This handout concerns the bacterial large ribosomal subunit protein uL29.

Target sequence: MKAEEIRTKTLDELEGQLGDLKKEQFNLRFQKATGQLENVARVRQVRRDIARVKTIAAQKRAEKK

Starting antibody Fv: VH: QVQLQQSGGGLVQPGGSMKIFCAASGFPMGKYGTDWVRQSPEKGLEWVAEIRPEYAGSETYYAESVKGRFTITRDDSKSRMSLQMNSLRAEDTGIYYCSGREYFIRYWGQGTTVTVSS VL: DIQLTQTPLSLPVSLGDQASISCRSSQSLLQFDFDNWFHWYLQKPGQSPKLLIYKVSKRASGVPDRFSGSGSGTDFTLKISSVEAEDLGVYFCSQDFIGLTFGGGTKLEIK

This is the structural model for those sequences.
Amino acid sequence: MKAEEIRTKTLDELEGQLGDLKKEQFNLRFQKATGQLENVARVRQVRRDIARVKTIAAQKRAEKK
Amino acid sequence: QVQLQQSGGGLVQPGGSMKIFCAASGFPMGKYGTDWVRQSPEKGLEWVAEIRPEYAGSETYYAESVKGRFTITRDDSKSRMSLQMNSLRAEDTGIYYCSGREYFIRYWGQGTTVTVSS
Amino acid sequence: DIQLTQTPLSLPVSLGDQASISCRSSQSLLQFDFDNWFHWYLQKPGQSPKLLIYKVSKRASGVPDRFSGSGSGTDFTLKISSVEAEDLGVYFCSQDFIGLTFGGGTKLEIK
Repeated sequence: MKAEEIRTKTLDELEGQLGDLKKEQFNLRFQKATGQLENVARVRQVRRDIARVKTIAAQKRAEKK
Repeated sequence: QVQLQQSGGGLVQPGGSMKIFCAASGFPMGKYGTDWVRQSPEKGLEWVAEIRPEYAGSETYYAESVKGRFTITRDDSKSRMSLQMNSLRAEDTGIYYCSGREYFIRYWGQGTTVTVSS
Repeated sequence: DIQLTQTPLSLPVSLGDQASISCRSSQSLLQFDFDNWFHWYLQKPGQSPKLLIYKVSKRASGVPDRFSGSGSGTDFTLKISSVEAEDLGVYFCSQDFIGLTFGGGTKLEIK
């Protein structure tokens, strides 16, 4: 995901986005543990997107102050 | 207001093929995931397939019971999706729902019946 | 797969009664923010399912406050404080943590 796109989301949307990404990360870890993982690159992308969403959410909370 | 309008369905012989469709208004399919969920008296509500949002690479996932036989596709307009169903079996009979995933299944289409019978 | 077991399968009530529907998960849903992945749907006669309660306890838009959801871990409950005729139908619980699965349904019907 691009940071620009993430910044257009409200805090509520970012919370939902974060939950969705965490669910995907868990499912990818399960697929890896069972030898079913086909998209290895997606594991890294999800980790990066989680970090971006967390960072931007923290920035938006700080801006409300 | 979100509306998911389904089309297609009907009677098909075992081993046959069918394609069913879902058109969205008020729900951007490329921004959110979409799913197919089916309902039968024997199995109740059963998840069938998902296509992920564009930010997730539009990855597709399938229930084990349909892998290799079914293909979920979202069109370029991001307002329609389809389910191609091949090598159909009697146990595939049911009502198929198009579903909109705003982080979880939030919206449902009206359902379309698929009957696999000789 | 996580199996969801609903009880009862059929719940006959009189209008105005309190109703309670249970859903039990074969595995605990307490890992991480799993409240985000447990929901209730209502399928009225002749209709498709509709979202009723999301994230365990949050009412969907237009759902009256006589509906409440609770639970954690393996045990989840939907309560209707005073049943009305429009509440009739089949209630499904759902988990979306490890694969999307649904409970078998509970049919709410008038005695």

Every structure here is modelled, and every effect is inferred by comparing how a structure prediction model rates the interfaces, so nothing has been measured.

Does changing E to K at position H:102 improve complementarity with the target, compared with the template? (The template is the best design so far, here the starting one; H: and L: mark the heavy and light chains, each numbered straight through.) Yes, binding is predicted to improve, and K102 joins the template. This CDR-H3 residue has no lasting contact with the target before or after. Its neighbor H:R101 gains a salt bridge with the target's D20, and H:F104 now packs on G16 and G19. In exchange, H:R52 loses its own bridge to D20, and H:Y55 loses packing on Q17 and a hydrogen bond to D20. Perhaps removing a negative charge beside R101 frees it to pair with D20.

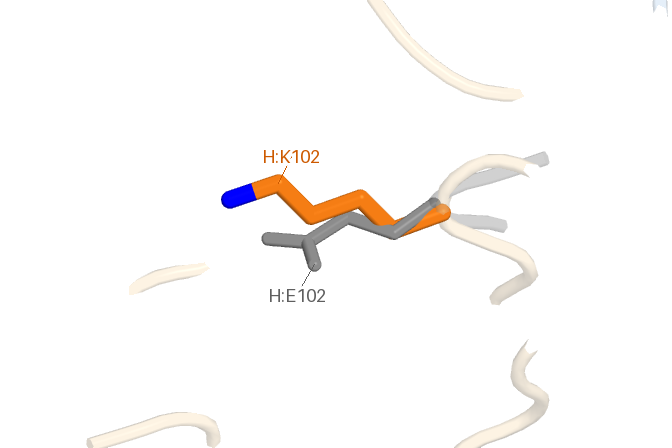
E to K at position H:102, with the old side chain gray and the new one orange; target residues would be blue, but none is close enough to be drawn. Each close-up shows one of several predicted models, with close polar atoms joined by dashes; some don't hold up in repeat predictions, and the text doesn't count them.

True or false: changing F to Y at position H:104 alters binding to the target very little. False; binding is predicted to improve, and Y104 enters the template. In CDR-H3, F104 rests on the target's G16 and G19. Y104 leaves those glycines, packs on E15 and forms a hydrogen bond with it. The likely reason is polarity: tyrosine keeps the ring but adds a hydroxyl, which suits a charged neighbor.

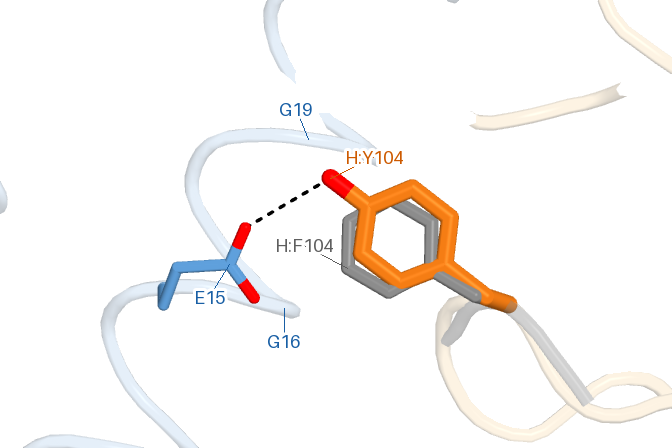
F to Y at position H:104, shown with target residues E15, G16 and G19.

Does the variant with R to E at position H:101 gain or lose affinity for the target? Neither; predicted affinity is about the same, and the template keeps R101. In CDR-H3, R101 bridges to the target's D20 but sits near K23, which is also positive. E101 gives up that bridge and places a negative charge near D20, while H:Y55 gains packing on the target's L21. One repulsion may simply replace another, though the contacts do not fully explain so even a result.

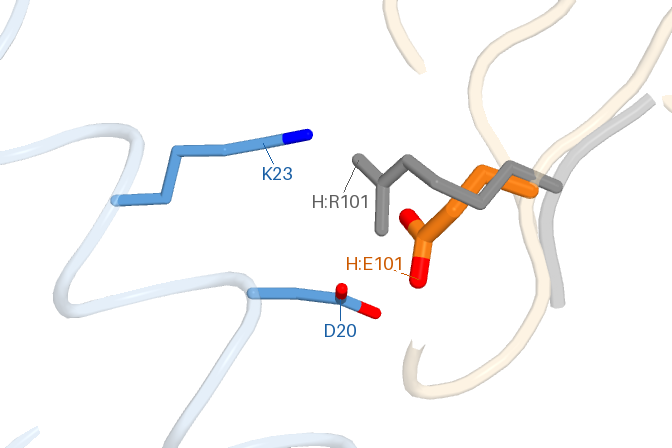
R to E at position H:101, shown with target residues D20 and K23.

Does changing W to F at position L:37 improve complementarity with the target? No, binding is predicted to worsen greatly, and W37 stays. This framework residue lies against the target's G19, D20 and K23. The model cannot place F37 with any confidence, so no replacement contacts can be described. Phenylalanine is aromatic too, but smaller, and may not cover the same surface.

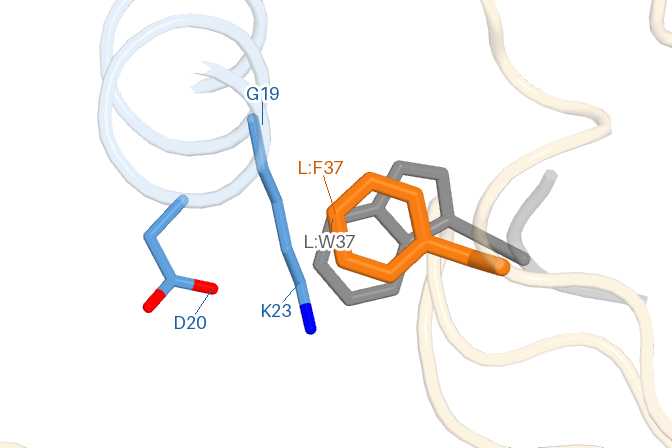
W to F at position L:37, shown with target residues G19, D20 and K23.

True or false: changing D to Y at position L:96 together with G to T at position L:99 makes very little difference to binding. False; binding is predicted to deteriorate, and neither change is kept. Both sit in CDR-L3. D96 holds the target's K23 twice, by a salt bridge and by a hydrogen bond from its own backbone; Y96 only packs on K23. G99 just grazes the target's N27, and T99 has no lasting contact. Y96 is much bulkier than aspartate and may not fit the same space, but the pair cannot be separated.

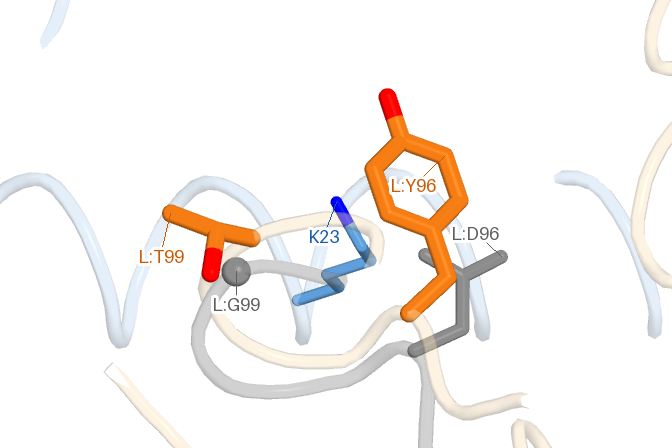
D to Y at position L:96 and G to T at position L:99, shown with target residue K23.

Does the variant with I to P at position L:98 gain or lose affinity for the target? It loses affinity, by a large predicted margin, so I98 remains. In CDR-L3, I98 packs on the target's F26, while P98 has only a glancing contact with K23. The heavy chain suffers too: H:R52 loses its salt bridge with E24, and H:Y55 swaps packing on M1 and a hydrogen bond to Q17 for packing on E24. Proline is smaller than isoleucine and more rigid, which may cost the greasy contact with F26.

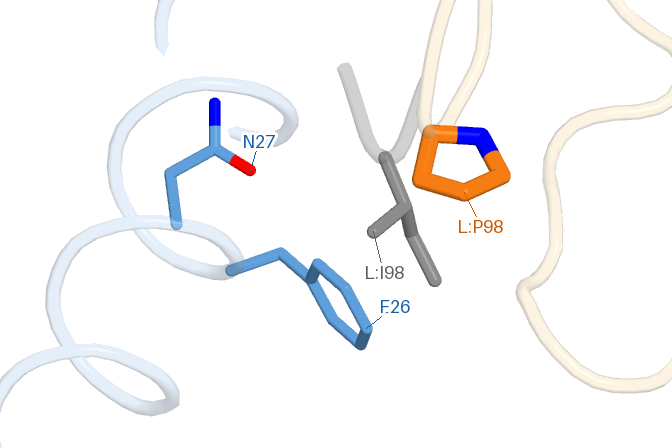
I to P at position L:98, shown with target residues F26 and N27.

Does changing D to T at position L:96 improve complementarity with the target? No, binding is predicted to worsen greatly, and D96 stays. The template's D96 has its salt bridge and backbone hydrogen bond to the target's K23. The model finds no reliable placement for T96, so neither link can be counted on. The contacts show what is lost, but not why threonine does so badly here.

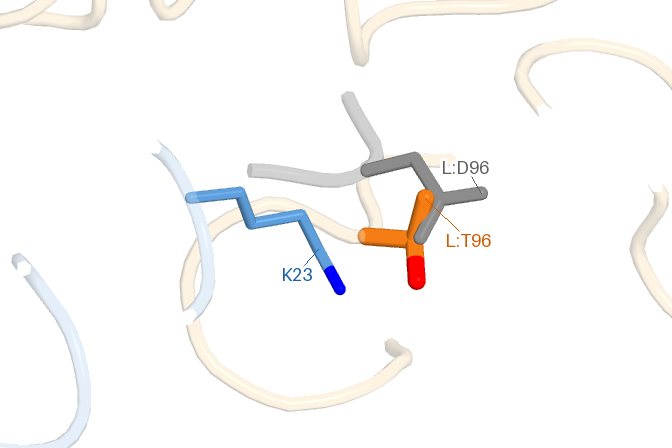
D to T at position L:96, shown with target residue K23.

True or false: changing Y to W at position H:103 together with F to Q at position L:97 barely affects binding. False; binding is predicted to deteriorate greatly, and both changes are dropped. In CDR-H3, Y103 hydrogen-bonds to the target's K9 and packs on E13, G16 and Q17; W103 keeps only G16. In CDR-L3, F97 packs on K23 and F26, while Q97 keeps just the backbone hydrogen bond to N27. L:F34 gains packing on K22 and L:D96 on K23, but E15 loses its hydrogen bond from H:Y104 and its salt bridge with L:K55. Glutamine has no aromatic ring to offer F26, yet the trial cannot say which change does more harm.

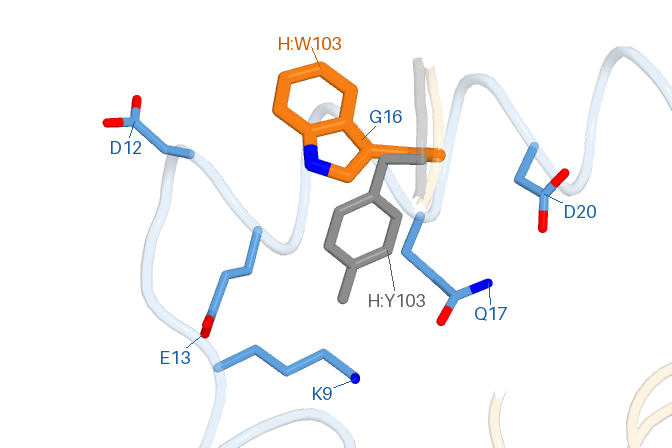
Y to W at position H:103, shown with target residues K9, D12, E13, G16, Q17 and D20.

Does the variant with D to E at position L:96 gain or lose affinity for the target? It is predicted to lose affinity, and D96 is retained. E96 keeps the negative charge and the backbone hydrogen bond to the target's K23, but not the salt bridge. Elsewhere, H:E59 stops packing on N39. Glutamate's longer side chain may put the charge in a less useful place.

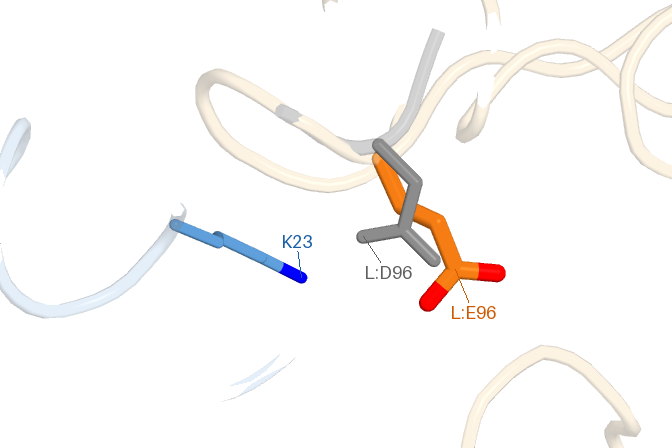
D to E at position L:96, shown with target residue K23.

Does changing F to H at position L:32 improve complementarity with the target? Yes, binding is predicted to improve, and H32 becomes part of the template. Yet in CDR-L1, F32 packs on the target's F26, and H32 makes no lasting contact at all. The contacts therefore do not explain the gain. They suggest only that this packing was not essential.

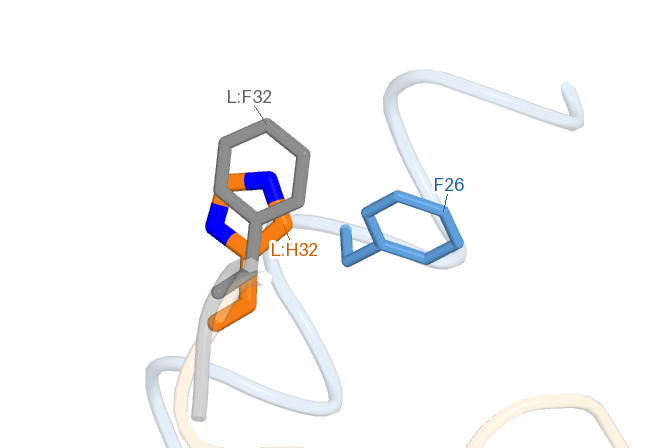
F to H at position L:32, shown with target residue F26.

True or false: changing H to V at position L:32 alters binding very little. True, as far as the prediction goes, and H32 stays. Neither side chain settles against the target, although the adjacent L:Q31 gains packing on F26. With no direct contact to lose, a swap from a polar ring to a small greasy side chain may matter little here.

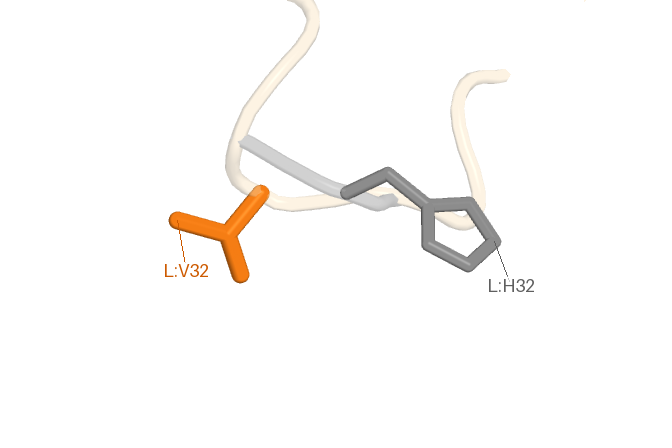
H to V at position L:32, with the old binder laid onto the new pose and no target residue close enough to be drawn.

Does the variant with Y to N at position H:55 gain or lose affinity for the target? It loses affinity, by a large predicted margin, and Y55 is kept. In CDR-H2, Y55 packs on the target's M1, hydrogen-bonds to Q17, and reaches R42 through its backbone. N55 retains only the backbone link. H:Y104 gains packing on G16, but H:E59 loses both its contacts with N39. Asparagine is polar but small and has no ring, so it probably cannot fill tyrosine's place.

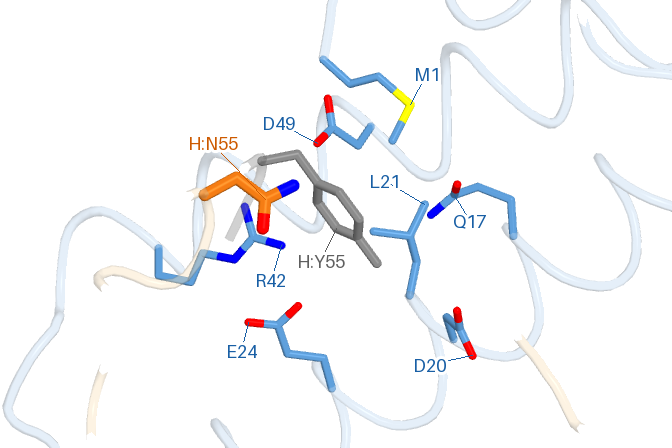
Y to N at position H:55, shown with target residues M1, Q17, D20, L21, E24, R42 and D49.

Does changing G to S at position H:33 together with E to F at position H:59 improve complementarity with the target? Yes, binding is predicted to improve, and both changes enter the template. Position 33, in CDR-H1, has no lasting contact in either form. In CDR-H2, E59 hydrogen-bonds to the target's N39 and packs on it; F59 gives up the hydrogen bond and packs on both E38 and N39. Nearby, H:R52 gains packing on E24, and H:Y55 and H:A56 gain packing on R42. The broad ring of F59 may help, but the trial does not isolate it from S33.

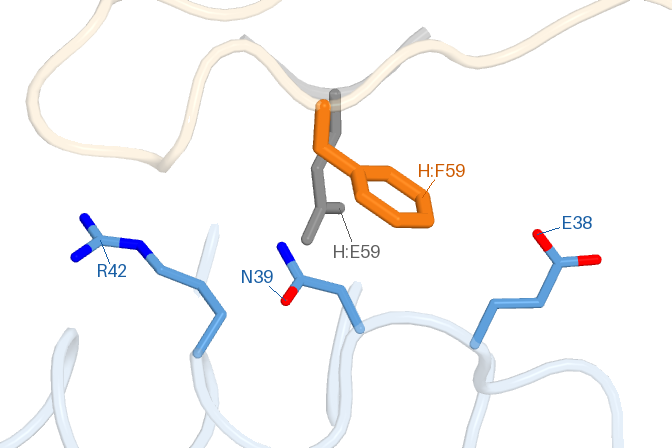
E to F at position H:59, shown with target residues E38, N39 and R42.

True or false: changing D to N at position L:96 makes very little difference to binding. True; predicted binding is about the same, and D96 stays. This is surprising, because N96 only brushes the target's K23, with the salt bridge and backbone hydrogen bond both gone. H:R52 also loses packing on E24, and H:Y104 its hydrogen bond to E15. Asparagine nearly matches aspartate in size and shape, which may be why it is tolerated, so charge alone does not decide this position.

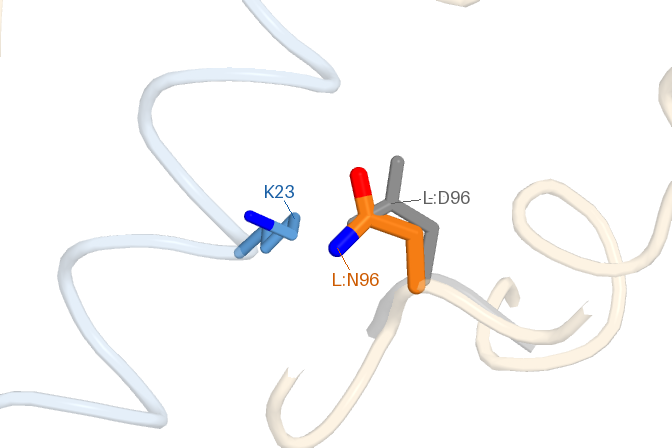
D to N at position L:96, shown with target residue K23.

Does the variant with F to D at position L:97 gain or lose affinity for the target? It loses affinity, by a large predicted margin, and F97 remains. F97 packs on the target's K23 and F26 and hydrogen-bonds to N27 through its backbone. D97 only skims K23 and N27, and H:Y104 loses its hydrogen bond to E15. Aspartate is small and charged, a poor partner for F26, and its attraction to K23 does not appear to compensate.

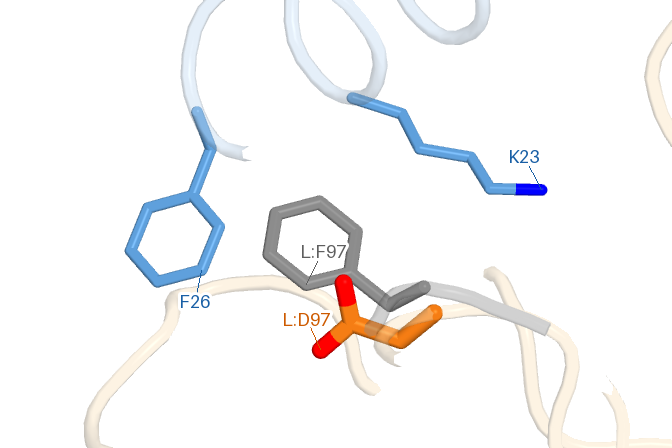
F to D at position L:97, shown with target residues K23 and F26.

Does changing R to F at position H:52 together with F to P at position H:59 improve complementarity with the target? No, binding is predicted to worsen greatly, and neither change is adopted. Both sit in CDR-H2. R52 packs on the target's E24 and forms a salt bridge with it; F52 still packs there, but has no charge to pair. F59 packs on E38 and N39, whereas P59 has no lasting contact, and H:A56 loses packing on R42. The two losses cannot be weighed separately.

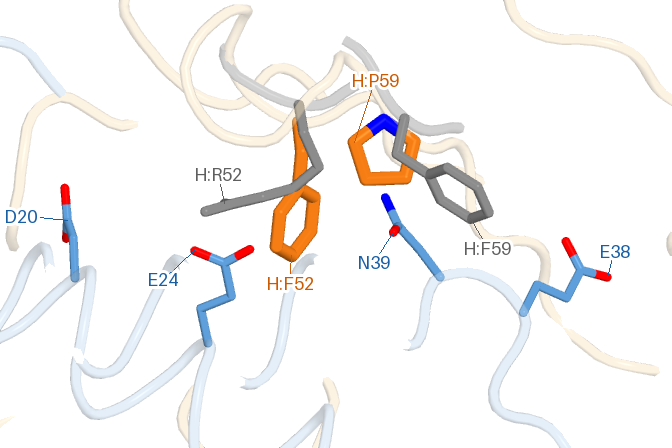
R to F at position H:52 and F to P at position H:59, shown with target residues D20, E24, E38 and N39.

The best design overall is the template as it now stands: the starting antibody with S33, F59, K102 and Y104 in the heavy chain and H32 in the light chain. Its predicted binding is far better than the start's.

Best design: VH: QVQLQQSGGGLVQPGGSMKIFCAASGFPMGKYSTDWVRQSPEKGLEWVAEIRPEYAGSFTYYAESVKGRFTITRDDSKSRMSLQMNSLRAEDTGIYYCSGRKYYIRYWGQGTTVTVSS VL: DIQLTQTPLSLPVSLGDQASISCRSSQSLLQHDFDNWFHWYLQKPGQSPKLLIYKVSKRASGVPDRFSGSGSGTDFTLKISSVEAEDLGVYFCSQDFIGLTFGGGTKLEIK

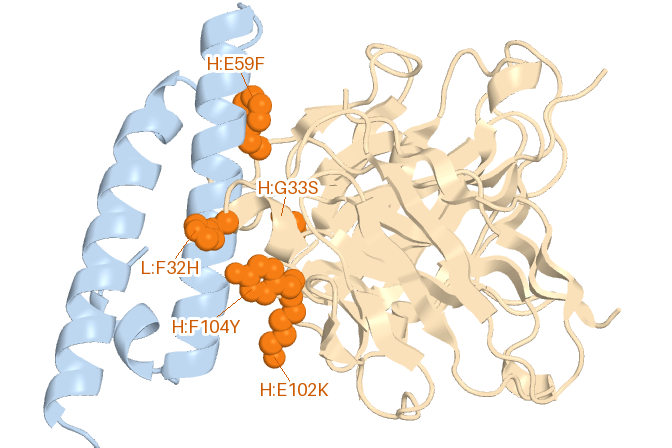
The whole final complex, with the target pale blue, the binder pale orange, and the side chains that differ from the start as orange spheres.

What does this target want from a binder? The predictions favor aromatic side chains at several positions. Y at H:55 covers M1 and reaches Q17, where N fails; W at L:37 lies over D20 and K23, where F fails; and F at L:97 packs on K23 and F26, where D fails. At H:104, Y does better than F, beside E15. I at L:98 supplies a greasy contact for F26, and P is a poor substitute.

Charge matters in places. D at L:96 suits K23, and N is tolerated, but E and T are not, and Y did badly alongside a second change. R at H:52 pairs with E24, Y at H:103 meets K9 and its neighbors, and F at H:59 packs on E38 and N39, but these three were tested only in company, so their individual worth is less certain.

Some positions are more forgiving. R and E score alike at H:101, as do H and V at L:32, where F is less favored. K at H:102 helps without touching the target. Above all, the predictions advise against putting small or polar side chains where an aromatic one covers the target.